Engineer: The site on this target, a DUF2249 domain-containing protein from Burkholderiales, has one tryptophan, and it is the only one in the whole sequence shown. It lies on a strand near the chain's end, among other strand residues and a neighbouring helix. The binder is a nanobody. Here are both chains, numbered sequentially from the first residue shown.

Target: MNNDIQLDVRGLPPPEPMERVLELLPQINNGEKRLRMLIDREPLPLFRILESEQFEYSIRKQPDYSYEVIIWKKA

Starting nanobody: QVQLQESGGGSVQAGGSLKLSCAASGRTFSDLFMGWFRQAPGQDREFVATITTGGYTYYADSVKGRFTISRDNAKNTGYLQMNSLKPEDTAVYYCAAGLEKTVGSSEGLEYWGQGTQVTVSS

Folding the sequences together gives this model.
């Protein structure tokens, strides 16, 4: 069953997209849910944080040239 | 449609260096995530390194500090600089690219090259 938390930060100016994703990371830390985020730009600073905090992620370039990032806790 | 061609493979003694190139033909290389994977005889293909469209890099632990992935989008070319080579690095190395990247995985990498042999003798 898909327990994704949805976060759409397209159209928001920096630093708001990063602040919102970081605020939600604690909710997926127990491994029960994933975070699905839509964002206008590749969030390069986020990847370092995710790796250091033992999260895994995928990123897909969307047809509208935004990005879908799915984040989950490493098993 | 993107076509990938690796070059730069060969034989080298342990401790040596090689630089692999991955030339892409097609108009959208700059939109693609890319990575390097390798496969030794009798083993599953394993992840080596990936680089995002924005230049963020991620490495397998076995190569971190020795290998460097890079890209030159203006030349539609990716690179893998391999230093301090060990016999266990012997494998066929594959370049891959796609619109999706999962950390440490080949998922979403739709286009693959033919592979180039790297042999490290001791």
């Amino acid at each position: 069953m898909n327990n994704d938390i949805q976060l759409d930060v397209r159209g928001l100016p920096p630093p708001e997209p990063m602040e919102r994703v970081l605020e939600l990371l604690p909710q997926i830390n127990n491994g029960e849910k994933r975070l699905r985020m839509l964002i206008d730009r590749e969030p390069l600073p986020l990847f370092r944080i995710l790796e250091s905090e033992q999260f895994e992620y995928s990123i897909r370039k969307q047809p509208d040239y935004s990005y879908e990032v799915i984040i989950w806790k490493k098993a | 449609q993107v076509q990938l061609q690796e070059s730069g493979g060969g034989s080298v003694q342990a401790g040596g260096s090689l630089k692999l190139s991955c030339a892409a033909s097609g108009r959208t290389f700059s939109d693609l995530f890319m990575g390097w994977f390798r496969q030794a005889p009798g083993q599953d293909r394993e992840f080596v390194a990936t680089i995002t469209t924005g230049g963020y890099t991620y490495y397998a632990d076995s190569v971190k500090g020795r290998f460097t992935i890079s890209r030159d989008n203006a030349k539609n070319t990716g690179y893998l600089q391999m230093n301090s080579l060990k016999p266990e690095d012997t494998a066929v190395y594959y370049c891959a690219a796609g619109l999706e990247k999962t950390v440490g995985s080949s998922e979403g990498l739709e286009y693959w090259g033919q592979g180039t042999q790297v042999t490290v003798s001791s």

What touches that tryptophan, and what surrounds it?

Analyst: It is Trp72, and the binder's Thr102, in CDR3, packs against it. The rest of CDR3 runs along the target strand: Leu99, Lys101 and Val103 make backbone-to-backbone hydrogen bonds with Lys61, Ile59 and Tyr57, while Glu100 forms a salt bridge with Arg60. In CDR1, Asp31 pairs with Lys61 and Phe33 packs on Ile59 and Tyr67. CDR2 covers the loop residue Glu42 and the helix, where Tyr56 lies on Phe47, Arg48 and Glu51. All of this is computed, structures and binding changes alike; nothing here has been measured.

Engineer: The first round is p.Thr53Arg, in CDR2. Thr53 starts with hydrogen bonds to the target's Glu42 and Tyr67. What does arginine do?

Analyst: It is predicted to bind more weakly, so the starting design remains the running best. The model doesn't place Arg53 with confidence, so its new contacts can't be read. Arginine could in principle pair with acidic Glu42, but it is far bulkier than threonine, and a poor fit in that small space is a plausible reason.

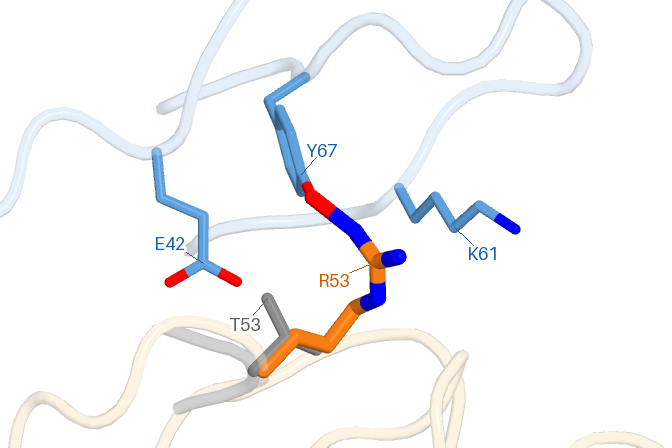
Close-up of p.Thr53Arg, with the old side chain in gray, the new one in orange and the target's Glu42, Lys61 and Tyr67 in blue. The close-ups each come from a single predicted structure, whose polar contacts are dashed; the discussion ignores those that don't recur across predictions.

Engineer: Next come two CDR3 mutations together, p.Lys101Arg and p.Val103Gln. Both residues sit on the target strand. How does the pair do?

Analyst: The predicted effect is neutral, and neither mutation is carried forward. Both backbone hydrogen bonds survive, to Ile59 and Tyr57. Arg101 gives up Lys101's packing on Ile59 but gains a hydrogen bond to Tyr57; Gln103 still packs on Tyr57 but no longer on Glu56. Phe33 also picks up packing on Arg60. The gains and losses may simply cancel, though the pair can't show what either mutation does alone.

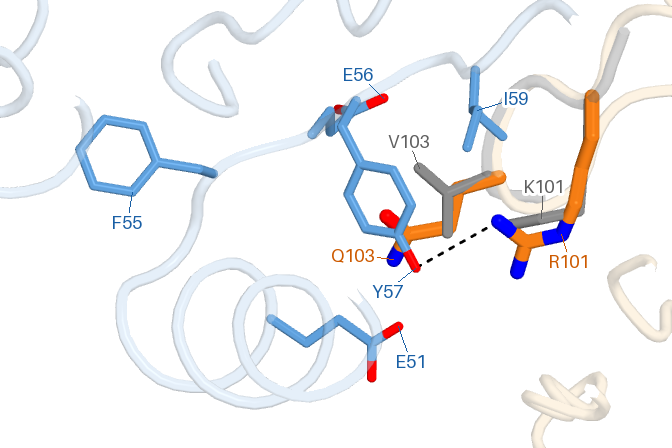
Close-up of p.Val103Gln and p.Lys101Arg, with the target's Glu51, Phe55, Glu56, Tyr57 and Ile59.

Engineer: Now p.Glu100Asp, also in CDR3. The negative charge stays and the side chain gets shorter. Is the salt bridge to Arg60 enough to carry it?

Analyst: The mutation is predicted to be deleterious, and the running best keeps Glu100. That residue both packs on Arg60 and pairs with its charge. Asp100 has no confident placement, so whether the salt bridge survives is unclear. The likeliest inference is that the shorter side chain reaches Arg60 less well.

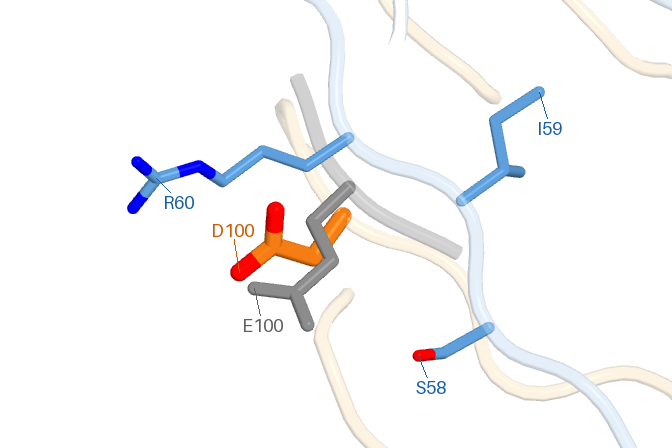
Close-up of p.Glu100Asp, with the target's Ser58, Ile59 and Arg60.

Engineer: This round pairs two CDR2 mutations, p.Gly54Ser and p.Tyr58Asn. Gly54 offers only its backbone to Glu42, and Tyr58 packs on Glu51. What happens?

Analyst: Together they are expected to help, and both carry forward into a new running best. Ser54 keeps the backbone hydrogen bond to Glu42 and adds another to the same residue. Asn58 trades packing on Glu51 for a hydrogen bond to it. Tyr56 now packs on Leu44 as well, while Thr52 loses its packing on Glu42 but keeps its hydrogen bond. Small polar groups plausibly suit these two acidic residues, but the round doesn't separate the two contributions.

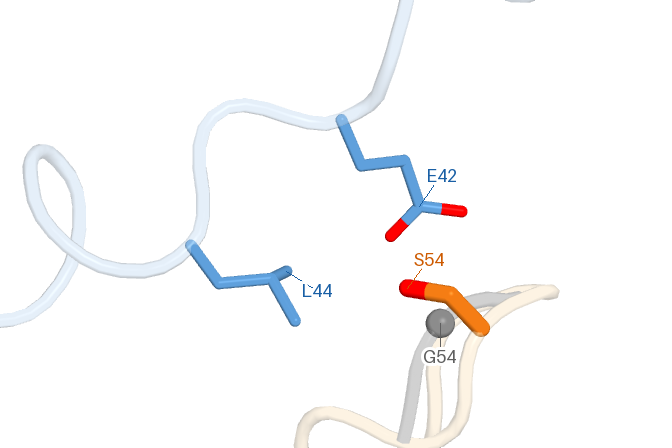
Close-up of p.Gly54Ser, with the target's Glu42 and Leu44.

Engineer: Next is p.Tyr56Phe in CDR2 with p.Thr102Leu in CDR3. The first removes only a hydroxyl; the second puts a greasier side chain beside Trp72. Does the pair work?

Analyst: No, it is predicted to bind far more weakly, and both mutations are dropped. In the running best, Tyr56 packs on Leu44, Phe47, Arg48 and Glu51 and hydrogen-bonds to Glu51, while Thr102 packs on Trp72. Neither replacement is placed confidently. Phenylalanine can't make the hydroxyl's hydrogen bond, which may be part of the cost, but the leucine could be responsible too.

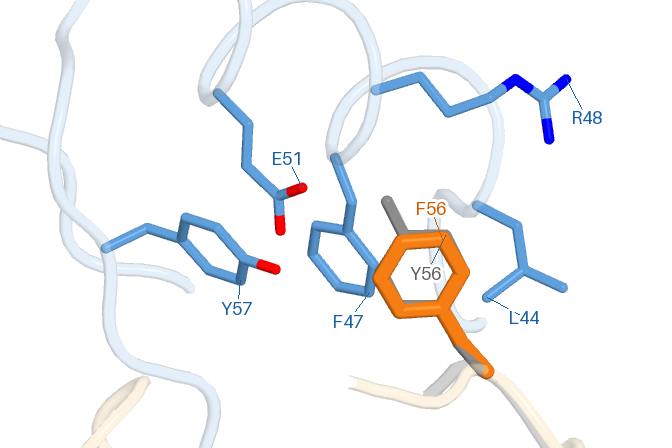
Close-up of p.Tyr56Phe, with the target's Leu44, Phe47, Arg48, Glu51 and Tyr57.

Engineer: Position 56 comes up again, with p.Tyr56Trp alongside p.Phe33Leu in CDR1. One aromatic gets larger, and the other becomes a smaller, non-aromatic side chain. What is the result?

Analyst: The predicted effect is strongly negative, and the running best is unchanged. Phe33 had been packing on Ile59 and Tyr67, and Tyr56 on the helix. The model is not confident about where either new side chain goes. Two well-used aromatic contacts are disturbed at once, which may explain the size of the drop, but this round can't divide the blame.

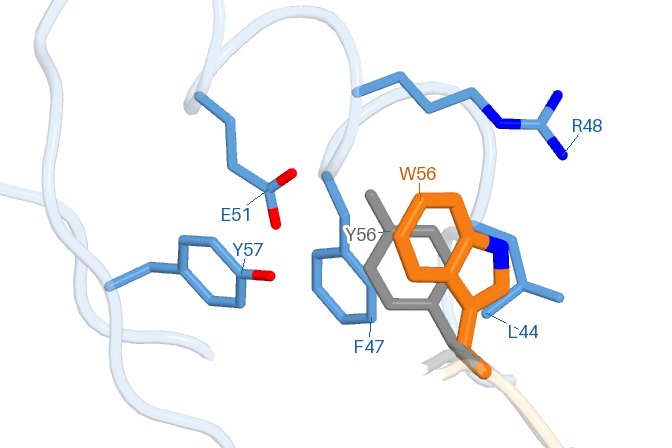
Close-up of p.Tyr56Trp, laid onto the earlier design's pose, with the target's Leu44, Phe47, Arg48, Glu51 and Tyr57.

Engineer: Then p.Asp31Glu in CDR1, where the aspartate forms a salt bridge with Lys61. The charge stays and the side chain is slightly longer. Any change?

Analyst: Essentially none: it is predicted to be neutral, and Asp31 stays in the running best. Yet the contact does change, because Glu31 makes only marginal contact with Lys61 in place of the salt bridge. Perhaps that salt bridge contributes little to predicted binding; the contacts alone don't settle it.

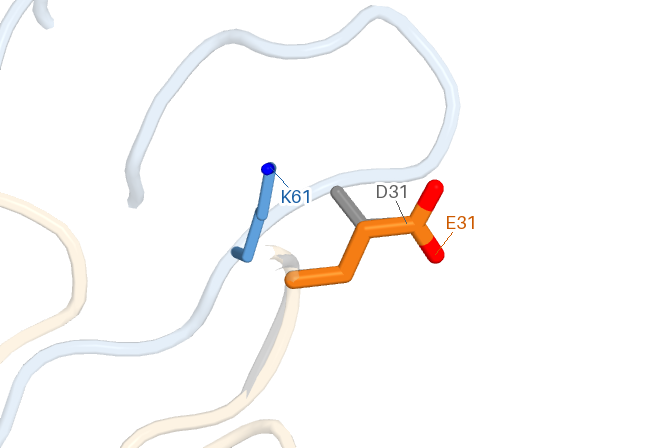
Close-up of p.Asp31Glu, with the target's Lys61.

Engineer: Back to CDR3 with p.Lys101Met. In the running best, Lys101 is listed only for its backbone bond to Ile59. What does swapping a charged side chain for a greasy one do?

Analyst: It is predicted to bind more tightly, so Met101 joins the running best. The backbone hydrogen bond to Ile59 is intact, and Phe33 gains packing on Arg60. One reasonable inference is that an uncharged side chain sits more easily on a stretch of target that carries Arg60 and Lys61.

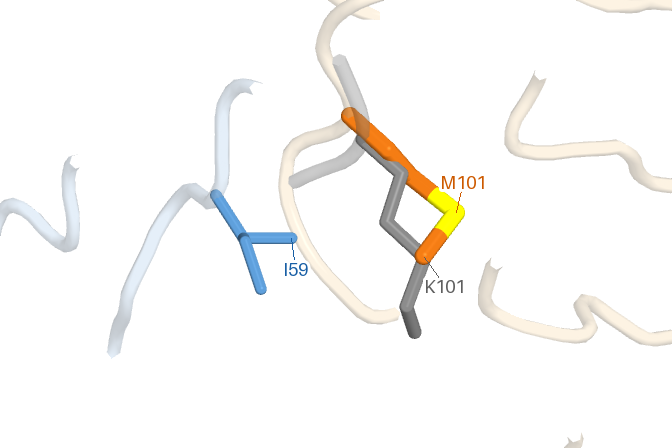
Close-up of p.Lys101Met, with the target's Ile59.

Engineer: The same position is now changed to proline, p.Met101Pro. It is non-polar too. Does it hold up?

Analyst: It is predicted to be highly deleterious, and Met101 stays. Pro101 has no confident placement, so the fate of the backbone bond to Ile59 can't be read directly. Proline stiffens the backbone and limits its hydrogen bonding, a likely problem where CDR3 pairs with a strand.

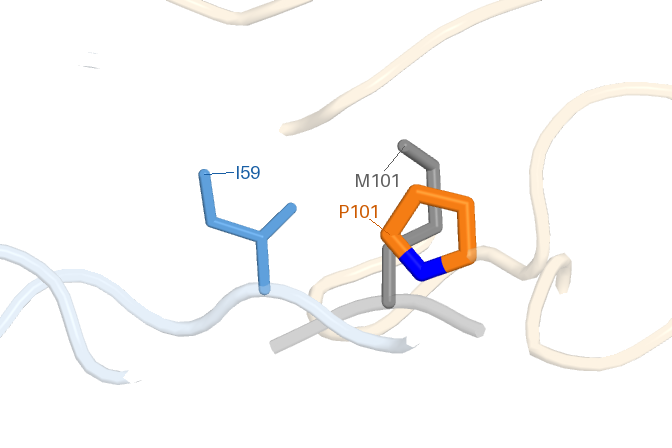
Close-up of p.Met101Pro, with the target's Ile59.

Engineer: Next, p.Thr52Met in CDR2. Thr52 hydrogen-bonds to Glu42, and methionine would give that up. Is it a fair trade?

Analyst: The predicted effect is positive, and Met52 enters the running best. It packs on Glu42, Phe47 and Tyr57, where the threonine had only its hydrogen bond. Nearby, Ser54 gains packing on Leu44 and Val103 on Glu56, while Phe33 loses its packing on Arg60 and Thr53 its hydrogen bond to Tyr67. The longer, non-polar side chain probably pays its way by covering the two aromatic residues.

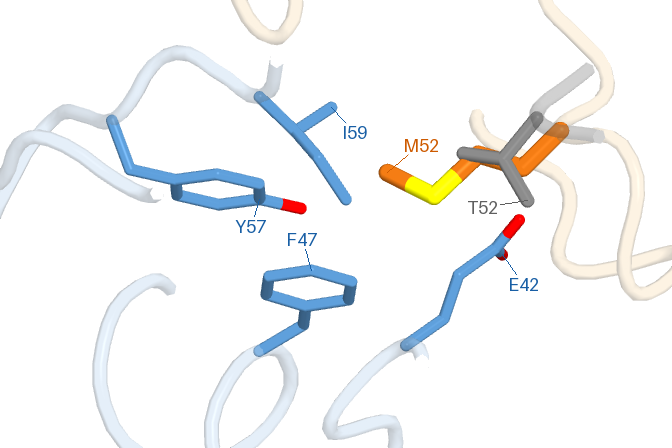
Close-up of p.Thr52Met, with the target's Glu42, Phe47, Tyr57 and Ile59.

Engineer: Two mutations at familiar positions now: p.Thr53His in CDR2 and p.Glu100Asp in CDR3. How do they fare on this newer background?

Analyst: Together they are expected to hurt badly, and neither is kept. His53 retains the backbone hydrogen bond to Glu42 but loses the second one Thr53 made there. Asp100 is placed this time, and it still packs on and pairs with Arg60. Met52 and Met101 even gain packing on Ile59, though Val103 loses its packing on Glu56. The lost bond to Glu42 may matter, but these contacts don't fully account for so large a drop, and the two mutations aren't separated.

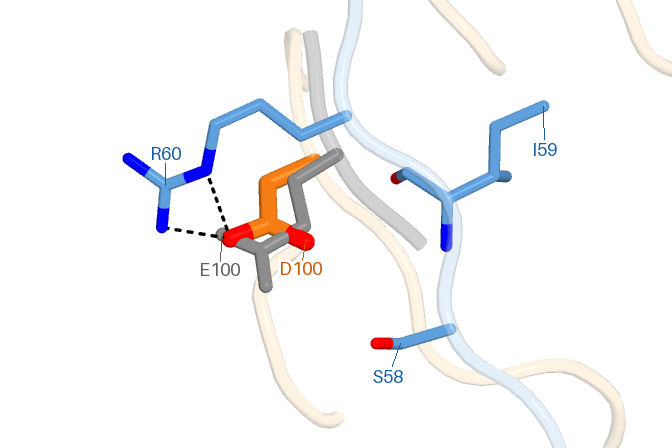
Close-up of p.Glu100Asp, with the target's Ser58, Ile59 and Arg60.

Engineer: Now p.Val103Glu in CDR3. Valine packs on Glu56 and Tyr57. Can a charged side chain replace it?

Analyst: The mutation is predicted to bind more weakly, and Val103 remains. Glu103 keeps the backbone bond to Tyr57 and still packs on it, and Thr53 regains its hydrogen bond to Tyr67. However, the new negative charge lies close to the target's Glu51 and Glu56, so repulsion between like charges is the natural inference.

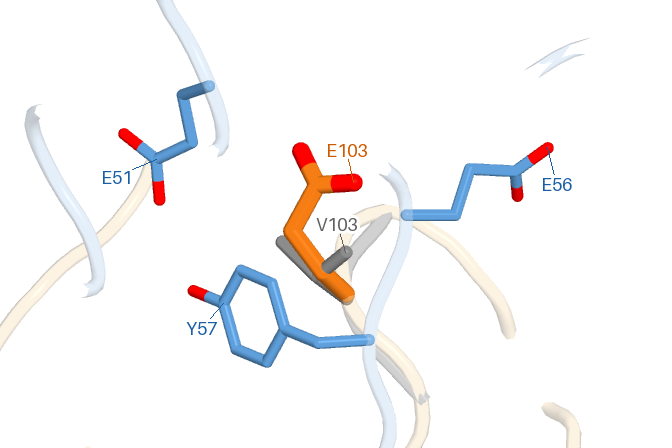
Close-up of p.Val103Glu, with the target's Glu51, Glu56 and Tyr57.

Engineer: The next round reverses a charge: p.Glu100Arg, facing the target's Arg60. What does the prediction say?

Analyst: The predicted effect is negative, so Glu100 stays. Arg100 still packs on Arg60, but the salt bridge is gone and two positive charges now meet, which likely explains the loss. Phe33 gains packing on Arg60, Met52 packs on Ile59 and Thr53 bonds to Tyr67, yet these don't make up for it.

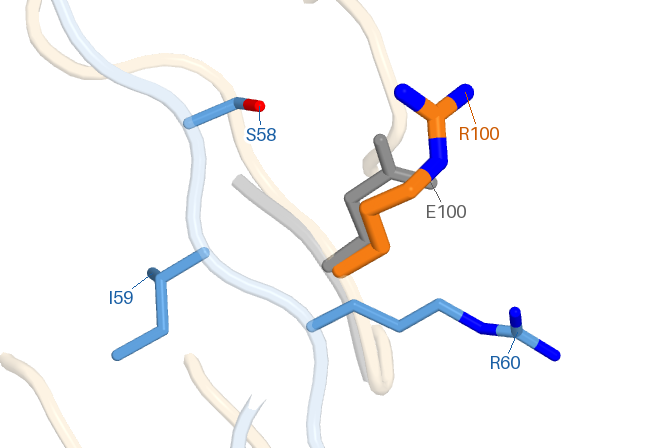
Close-up of p.Glu100Arg, with the target's Ser58, Ile59 and Arg60.

Engineer: Here p.Phe33Leu returns, alone this time. How much does the CDR1 aromatic matter by itself?

Analyst: A great deal, on this prediction: the mutation is expected to hurt severely, and Phe33 is retained. The phenylalanine packs on Ile59 and Tyr67, whereas Leu33 makes only slight contact with Glu42 and Ile59. The smaller side chain, with no aromatic ring, probably leaves that patch poorly covered.

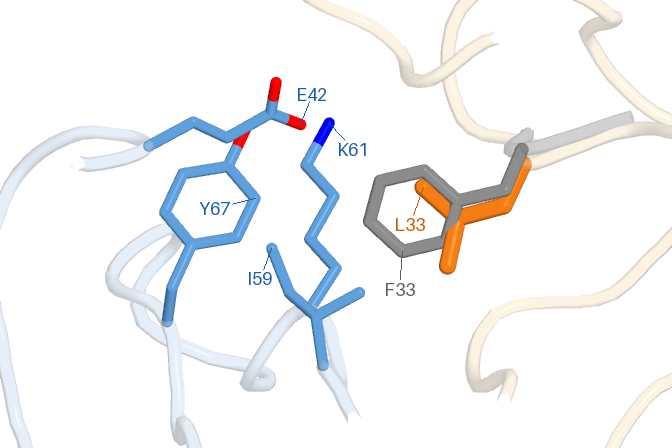
Close-up of p.Phe33Leu, with the target's Glu42, Ile59, Lys61 and Tyr67.

Engineer: Next, p.Met52Thr restores the original CDR2 residue, together with p.Glu100Thr in CDR3. What is the combined effect?

Analyst: It is predicted to be neutral, and the running best keeps Met52 and Glu100. Thr52 returns to a hydrogen bond with Glu42 and gives up its packing on Phe47 and Tyr57. Thr100 replaces the salt bridge with a hydrogen bond to Arg60 and still packs there. Phe33 and Thr53 regain contacts with Arg60 and Tyr67, while Ser54 loses Leu44. Offsetting effects are possible, but the pair can't reveal them.

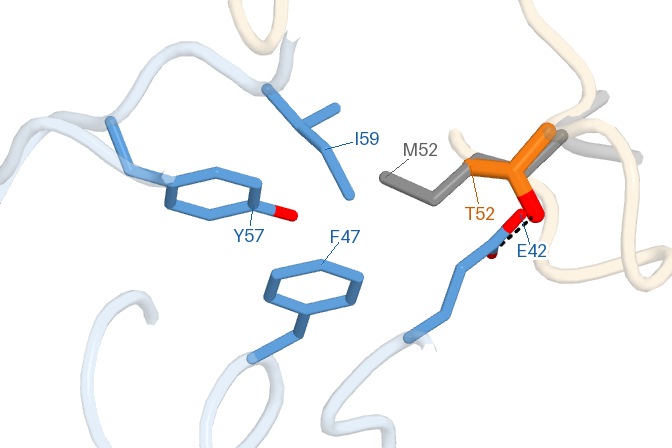
Close-up of p.Met52Thr, with the target's Glu42, Phe47, Tyr57 and Ile59.

Engineer: And p.Tyr56Ala, which cuts the CDR2 aromatic down to a stub. What follows?

Analyst: It is predicted to bind far more weakly, so Tyr56 stays. Ala56 touches only Leu44; the packing on Phe47 and Arg48 and the hydrogen bond to Glu51 all disappear. Met52 also loses Tyr57, and Ser54 its packing on Glu42 and Leu44. Losing the large aromatic surface and its hydroxyl is the likely cause.

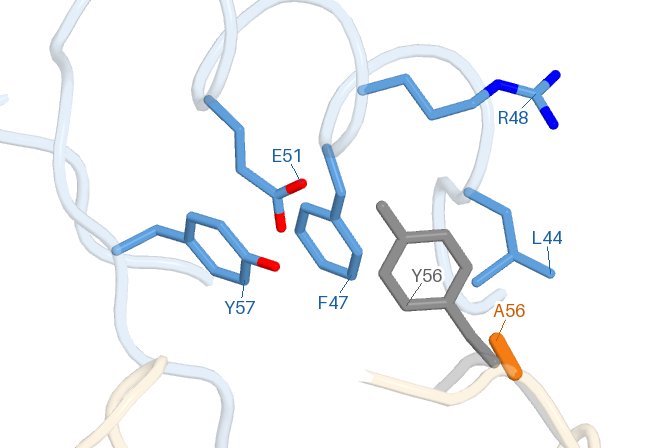
Close-up of p.Tyr56Ala, with the target's Leu44, Phe47, Arg48, Glu51 and Tyr57.

Engineer: Which design stands as the overall best, then?

Analyst: It is the one carrying p.Thr52Met, p.Gly54Ser, p.Tyr58Asn and p.Lys101Met. It is predicted to bind much more tightly than the start, with a confidently modelled interface.

Final nanobody: QVQLQESGGGSVQAGGSLKLSCAASGRTFSDLFMGWFRQAPGQDREFVATIMTSGYTNYADSVKGRFTISRDNAKNTGYLQMNSLKPEDTAVYYCAAGLEMTVGSSEGLEYWGQGTQVTVSS

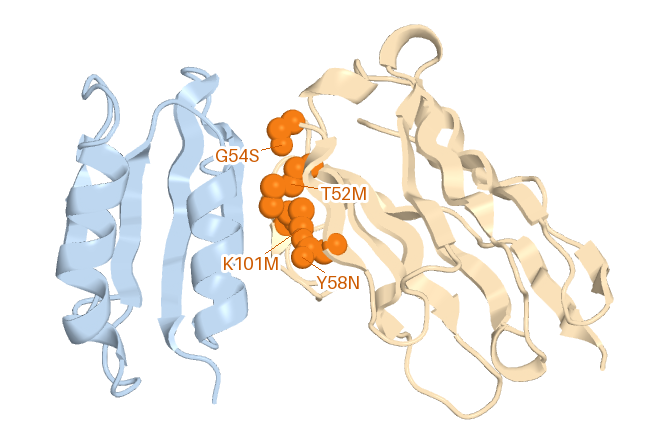
The whole final complex, with the target in pale blue, the binder in pale orange and the side chains that differ from the start as orange spheres.

Engineer: So what does this target want from a binder?

Analyst: Above all, the predictions favor two aromatic anchors: Phe33 over Ile59 and Tyr67, and Tyr56 over the helix around Phe47, with its hydroxyl bonded to Glu51. Shrinking either one alone is predicted to be very costly, and the larger or hydroxyl-free aromatics at 56 fail only in company with other mutations.

Around Glu42 and Glu51, they favor compact polar side chains: Thr53, and Ser54 with Asn58 as a pair. Arginine at 53 looks unfavorable, and histidine is doubtful. Position 52 favors a long, non-polar side chain, although the neutral paired return to threonine leaves some doubt about how much it adds.

Along the strand, the advice is to protect the backbone pairing, with methionine at 101 and no proline. Position 100 favors glutamate opposite Arg60; aspartate and arginine look worse, and threonine is unresolved. At 103, avoid a negative charge near Glu51 and Glu56; valine serves well, and glutamine may be tolerated. Asp31 can apparently become glutamate at no predicted cost, and Thr102 beside Trp72 has yet to be tested alone.